# Side-chain substitutions in a minibinder against an OsmC family peroxiredoxin

The target was an OsmC family peroxiredoxin from an unclassified Variovorax, possibly a single domain of it. Its site combined helical surfaces with an exposed strand.

Target sequence: MLSCALAACTTMTLCHHADSKGWAVTRIRTAVDHRKDKSRSPADVFTRSIAVDGALDDAQRAQLAEVAEQCPVHRTLARGTGFDGVTLEPDERIGASEATS

Starting 85-residue binder: HFPVLSFLKKFFDALDAAEEEYGKPPSKVIMDLDNNNFKVTFIFEDDDSTFAKTITFSDEEFEEMYKDFLKFLDKFEDEEDEEEN

A model of the two together, with the target as the first chain:
Amino acid sequence: MLSCALAACTTMTLCHHADSKGWAVTRIRTAVDHRKDKSRSPADVFTRSIAVDGALDDAQRAQLAEVAEQCPVHRTLARGTGFDGVTLEPDERIGASEATS
Amino acid sequence: HFPVLSFLKKFFDALDAAEEEYGKPPSKVIMDLDNNNFKVTFIFEDDDSTFAKTITFSDEEFEEMYKDFLKFLDKFEDEEDEEEN
């Protein structure tokens, strides 16, 4: 589910940033709300609420809020995606026993 | 022999079971990382009530997912131009 991917990406992005800076973060809690509104385009709406525990000042906390929007899943969803299609491959053990088409 | 199967299977099995129990998809997902103790909570809302289902991942499960994420993050950032040499 996309909410799970966004939550995990956000959490791990924040964890990585804090670790790379040597910041003393003890807990990251990311809540992602997802609603589908078919009357809109795009119809999928995501909201995030983030709590970070640790010995951080206000400037560090503000930087984490900015970093949360830089998470790869957020950026990919925001710009949209394309698809090349799907291929269903034959069963390796048996192969396609009828290949009439 | 997929290296990520244990946490992905656990995660999606829990989501599927929770959706069947409640009869609809979750409205909110909460991920709580507390000193490498990783929990995922699915929230289901009605007009009058809120239901929650929580799963806990081992340190090993989280660490493997995190390492894979860091590799993905490095590749993602490499695709963006550096600003100045």

All structures and binding outcomes here were computed, not measured. Each variant was made from the best design so far, called the baseline, and compared with it. Substitutions always refer to the binder.

## F62I and Y66A

In the binder's second helix, Phe62 grazed target Met12, while Tyr66 packed against Met12 and Cys15 and hydrogen-bonded to the His16 backbone. In silico, the variant's affinity declined. No reliable pose emerged. Losing the tyrosine's contacts was a plausible cause, though neither substitution was isolated.

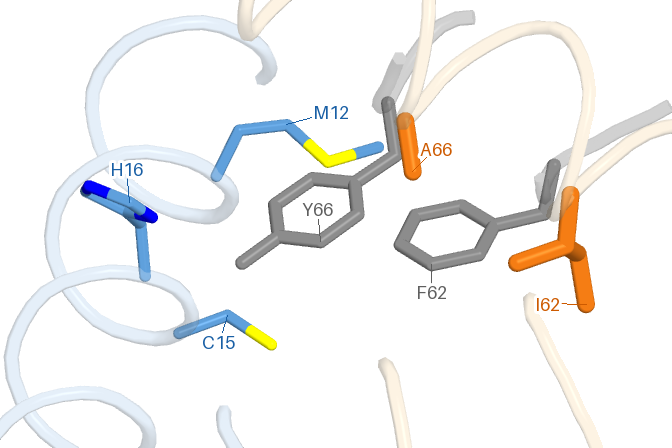
Y66A and F62I near target Met12, Cys15 and His16, with old side chains gray, new ones orange and target residues blue. These views use one predicted model apiece and draw its polar contacts as dashes; the discussion ignores those that don't recur across predictions.

## L33G, Y66N, F69A and L70R

Leu33, on the binder's first strand, touched target Thr11 and Cys15 and paired with the Ile28 backbone. Binder Tyr66, Phe69 and Leu70 covered the target helix from Cys9 to His16. These substitutions were predicted to impair binding severely. The complex could not be modelled confidently, perhaps because so much hydrophobic packing disappeared at once.

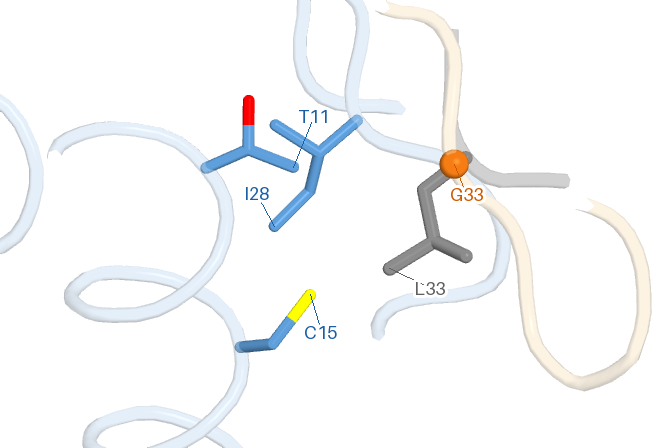
L33G beside target Thr11, Cys15 and Ile28.

## P26I, V29H, D34Y and Y66V

Binder Pro26 touched target Met1, Val29 touched Cys4 and paired with the Val32 backbone, Asp34 lay against Arg27, and Tyr66 held its helix contacts. Predicted binding was greatly diminished. With no dependable pose, the loss could not be assigned to one substitution.

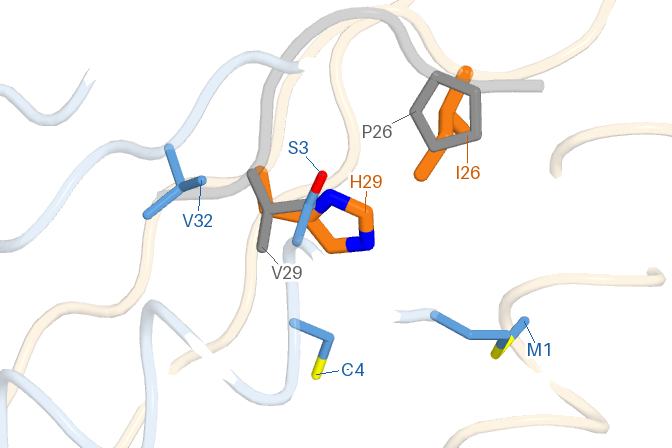
V29H and P26I near target Met1, Ser3, Cys4 and Val32.

## K28R

Lys28, on the binder's first strand, rested on target Ala31 and Asp33. With arginine, the binder was expected to bind about equally well, and the baseline stayed. Arg28 added a salt bridge to Asp33, but binder Ile30 lost contact with target Arg29, possibly offsetting it.

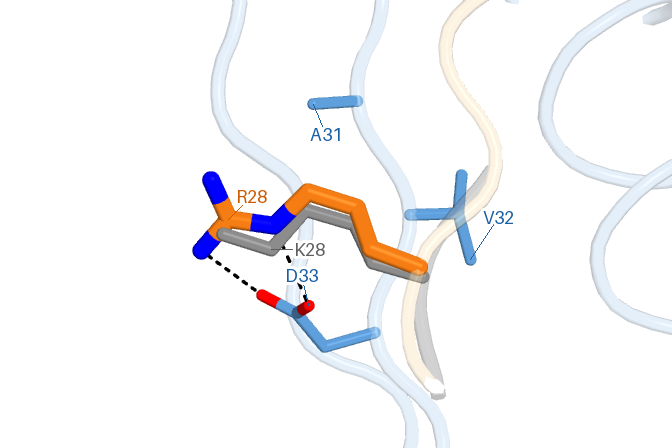
K28R beside target Ala31, Val32 and Asp33.

## Y66N

Binder Tyr66, against target Met12, Cys15 and His16, was now changed alone. Computed binding was reduced, and no trustworthy pose was found. Asparagine can hydrogen-bond, but likely lacked the reach and ring surface needed here.

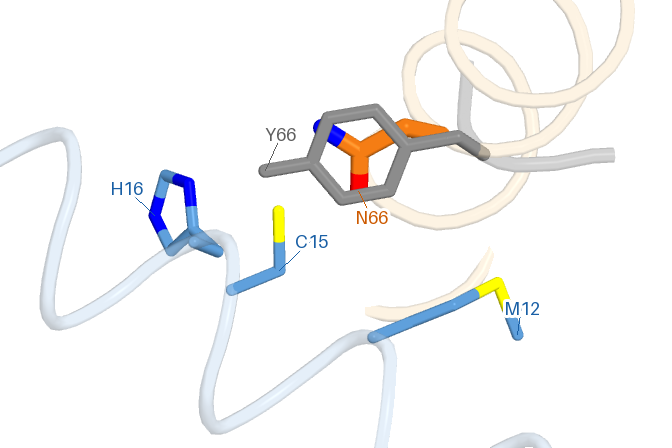
Y66N near target Met12, Cys15 and His16.

## L33Y, D34P, L73A and E80K

Binder Leu33 touched target Thr11 and Cys15, Asp34 touched Arg27, Leu73 packed on His16 and Pro72, and Glu80 formed a salt bridge with Arg75. The predicted consequence for complex formation was a loss.

Tyr33 kept Cys15 but not Thr11, Pro34 shifted to target Thr26, and Ala73 only brushed His16. Lys80 traded the salt bridge for a hydrogen bond to target Gln70. Binder Asn35 also lost its backbone bond to Thr26, perhaps because proline distorted the strand's end.

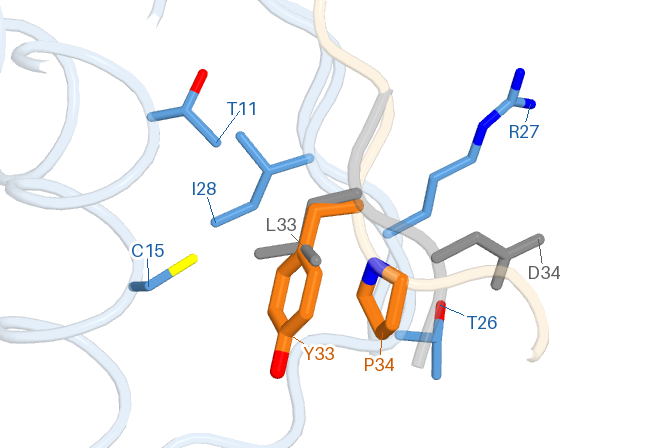
L33Y and D34P near target Thr11, Cys15, Thr26, Arg27 and Ile28.

## D32E

Asp32, on the binder's first strand, formed a salt bridge with target Arg27 and touched Arg29. Modelled affinity improved, and this variant became the baseline.

Glu32 kept the bridge and packed against both arginines, suggesting that the longer acid fitted better. Contacts also shifted elsewhere: binder Leu8, Phe11 and Phe38 gained target Ala5, Ala8 and Met12, respectively, while Met31, Leu33 and Met65 lost Cys4, Thr11 and Met12.

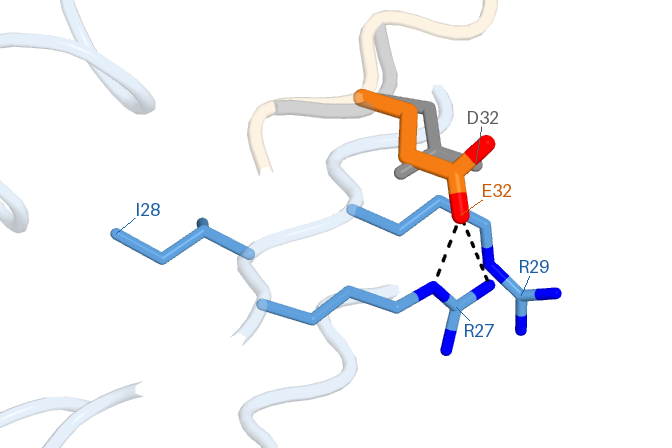
D32E beside target Arg27, Ile28 and Arg29.

## F12N

Phe12, in the binder's first helix, packed on target Met1. The substitution made little difference to predicted binding and was not kept. Asn12 scarcely reached Met1, suggesting that this contact contributed little.

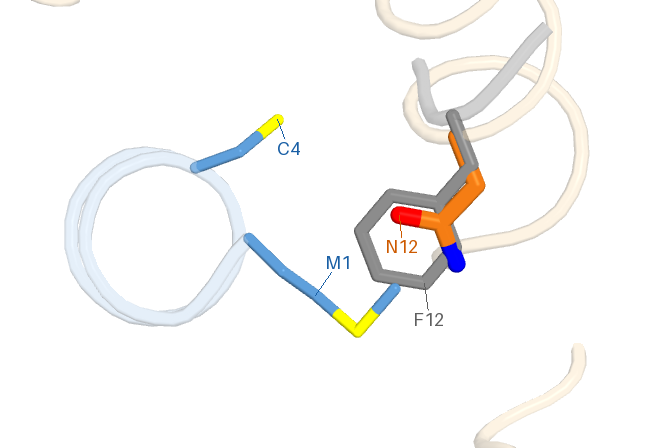
F12N near target Met1 and Cys4.

## M31V

Met31, on the binder's first strand, touched target Ala7 and Ala8 and paired with the Thr30 backbone. Predicted binding was enhanced, and M31V joined the baseline. Val31 kept these contacts and added target Thr11. Its compact, β-branched side chain probably suited both the strand and the helix beside it.

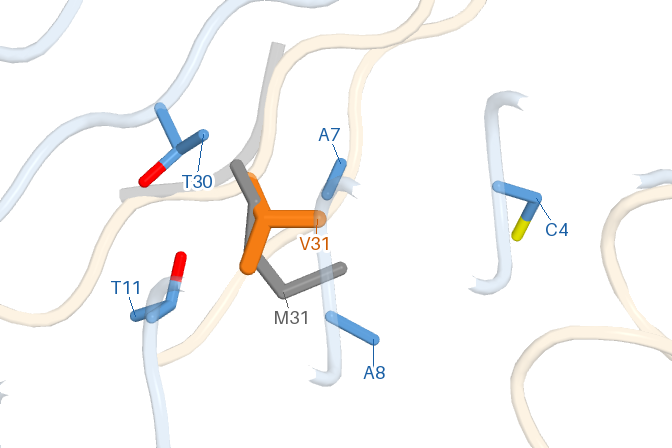
M31V among target Cys4, Ala7, Ala8, Thr11 and Thr30.

## I55V

Ile55, on the binder's third strand, had no persistent target contact. With valine, the binder was expected to bind about as well, so the baseline was unchanged. Val55 likewise stayed clear of the target.

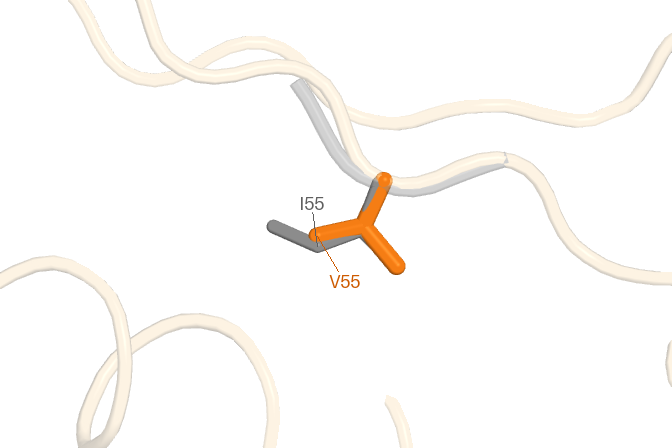
I55V, with no target residue close enough to draw.

## F7K, S27T, K28R and F72W

Binder Phe7 grazed target Cys9 and Met12, Ser27 grazed Val32 through His34, Lys28 now bridged to Asp33, and Phe72 packed on Pro72. With these substitutions applied, modelled binding was reduced.

Thr27, Arg28 and Trp72 largely kept their predecessors' contacts. Lys7 made no steady contact, and binder Leu8 and Phe38 lost target Ala5 and Met12. A charge beside this hydrophobic patch may have been responsible, but F7K was not tested alone.

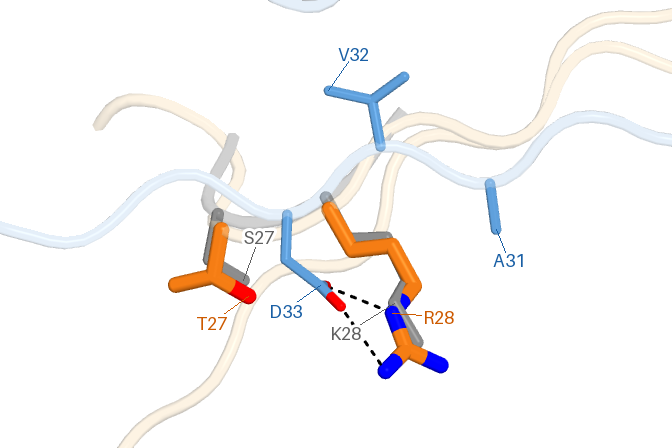
K28R and S27T near target Ala31, Val32 and Asp33.

## F7L, L8M, K28D and E80Q

Binder Phe7 skimmed target Cys9 and Met12, and Leu8 touched Ala5. Lys28 formed a salt bridge with target Asp33, as did Glu80 with Arg75 and Arg79. Complex formation suffered a large predicted loss.

Leu7 and Met8 made no lasting contact, Asp28 faced the like-charged Asp33, and Gln80 touched Arg75 without a salt bridge. Charge mismatch and looser packing probably both contributed.

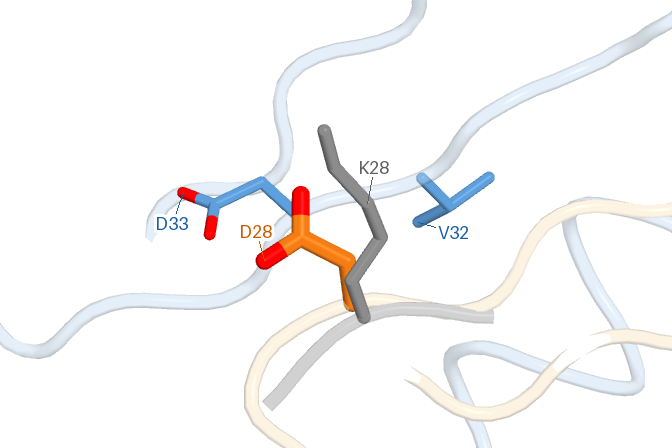
K28D beside target Val32 and Asp33.

## N35S, F69V, L73F and E84D

Binder Phe69 packed on target Met12 and Thr13, and Leu73 on His16 and Pro72. Loop residues Asn35 and Glu84 only grazed target Thr26 and Arg75. In silico, affinity fell sharply, and no credible pose remained. Resizing the two helix side chains may have spoiled their fit.

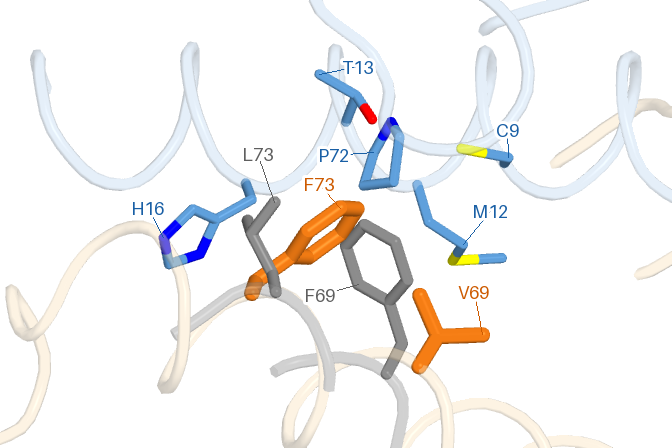
L73F and F69V near target Cys9, Met12, Thr13, His16 and Pro72.

## H1S and T50V

Neither His1, at the binder's N-terminus, nor Thr50, on its third strand, steadily touched the target. The pair was predicted to improve binding and entered the baseline. Ser1 and Val50 made no steady contacts either, so the interface did not explain the gain.

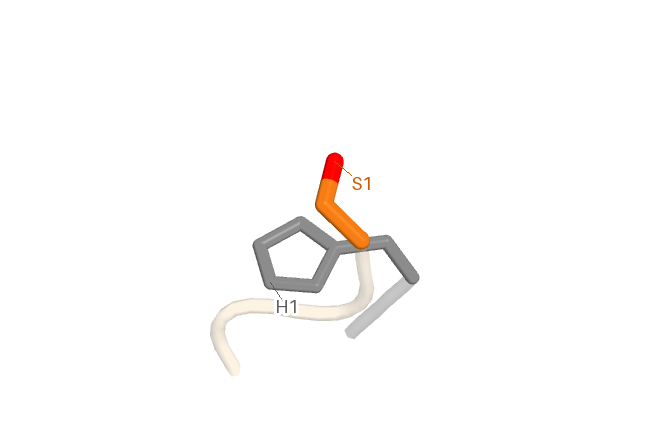
H1S, with no target residue within drawing range.

## Y66F, K67Q, F76I and E83A

Binder Tyr66 packed on target Met12, Cys15 and His16 and hydrogen-bonded to the His16 backbone. Phe76 covered target Pro72 and Arg75, Glu83 grazed Arg79, and Lys67 had no stable contact. Predicted binding was greatly diminished.

Phe66 kept the packing without the hydrogen bond, Ile76 hardly reached Pro72, and Gln67 and Ala83 had no steady partners. Either aromatic replacement could have mattered.

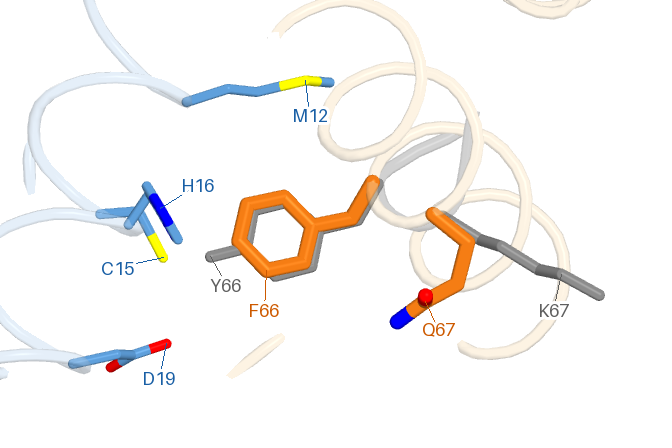
Y66F and K67Q near target Met12, Cys15, His16 and Asp19.

## V29W and F69V

Binder Val29 sat against target Ser3 and Cys4 and paired with the Val32 backbone, while Phe69 covered Met12 and Thr13. The variant was expected to bind far worse and had no convincing pose. Tryptophan may have crowded the strand pairing, while valine may have left a gap over the helix.

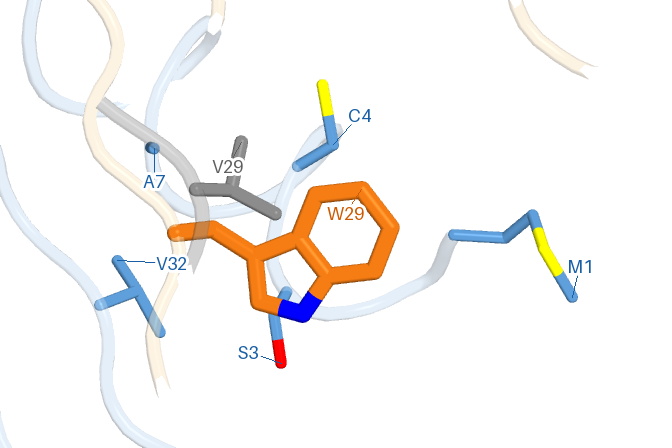
V29W among target Met1, Ser3, Cys4, Ala7 and Val32.

## Y66F

This substitution removed only the hydroxyl of binder Tyr66, the residue hydrogen-bonded to the target's His16 backbone. Computed binding was much reduced.

The ring still packed on target Met12, Cys15 and His16, but the bond vanished. Binder Leu8, Phe11 and Phe38 lost contacts, while Met65 and Phe69 gained some. The hydroxyl therefore seemed to anchor the helix in a way that packing alone could not.

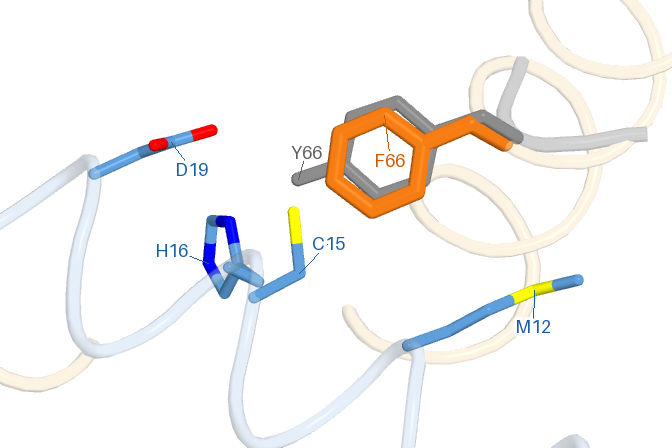
Y66F beside target Met12, Cys15, His16 and Asp19.

## E32K and F76V

Binder Glu32 formed a salt bridge with target Arg27, and Phe76 packed on Pro72 and Arg75. The computed result was a large loss of binding. Lys32 placed a positive charge beside Arg27, and Val76 no longer held the target. Repulsion and lost packing were both plausible causes.

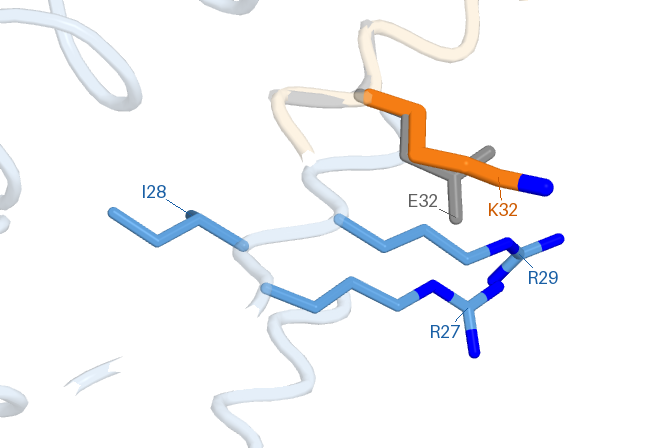
E32K beside target Arg27, Ile28 and Arg29.

## F11L, K28R, D34E and E84N

Binder Phe11 touched target Cys4 and Ala8, Lys28 rested on Asp33, Asp34 lay against Arg27, and Glu84 had no steady contact. Modelled affinity improved, and all four substitutions were kept.

Leu11 retained only Cys4, Glu34 stayed on Arg27, and Asn84 remained free. Arg28 bridged to Asp33, despite lying near target Arg29, and binder Met65 regained Met12. K28R alone had been neutral on an earlier baseline, and no single substitution could be credited.

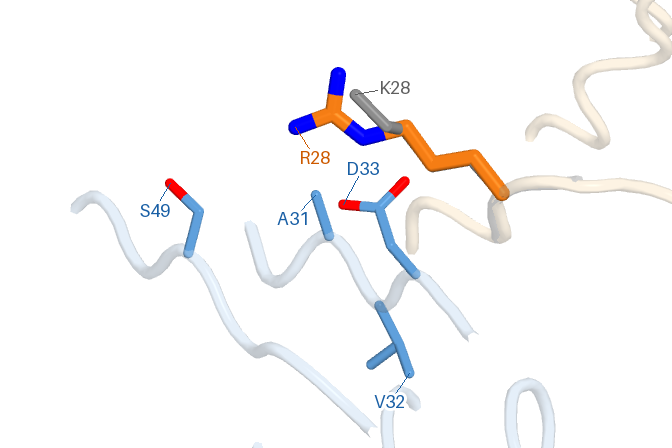
K28R near target Ala31, Val32, Asp33 and Ser49.

## The final design

The best design carried H1S, F11L, K28R, M31V, D32E, D34E, T50V and E84N. It was predicted to bind far better than the starting binder, with a confidently modelled interface.

Final sequence: SFPVLSFLKKLFDALDAAEEEYGKPPSRVIVELENNNFKVTFIFEDDDSVFAKTITFSDEEFEEMYKDFLKFLDKFEDEEDEENN

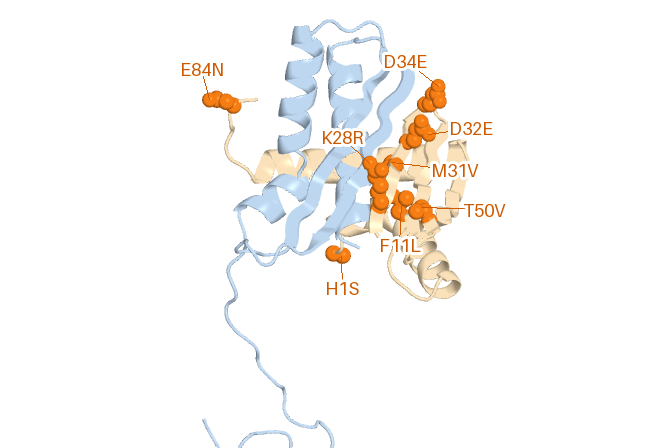
The final complex, with the target pale blue, the binder pale orange and side chains that differ from the start as orange spheres.

## What the predictions favored at this target

The predictions favored a binder strand paired with the target's backbone from Thr26 to Val32. Compact valines at binder positions 29 and 31 fitted against the neighboring target helix, with Leu33 on Cys15. Charges were best matched by glutamate at 32 for target Arg27, lysine or arginine at 28 for Asp33, and glutamate at 80 for Arg75 and Arg79.

On the binder's second helix, the clearest preference was tyrosine at 66, supplying both a ring and a hydrogen bond to the target's His16 backbone. Hydrophobic Phe69, Leu73 and Phe76 covered target Met12, His16 and Pro72, although their importance was inferred only from combined substitutions. Binder positions 12 and 55 tolerated the changes tried.

The predictions argued against replacing Tyr66, even with phenylalanine. More tentatively, they disfavored shrinking the helix's hydrophobic side chains, putting bulk at 29 or proline at 34, and reversing the charges at 28, 32 or 80.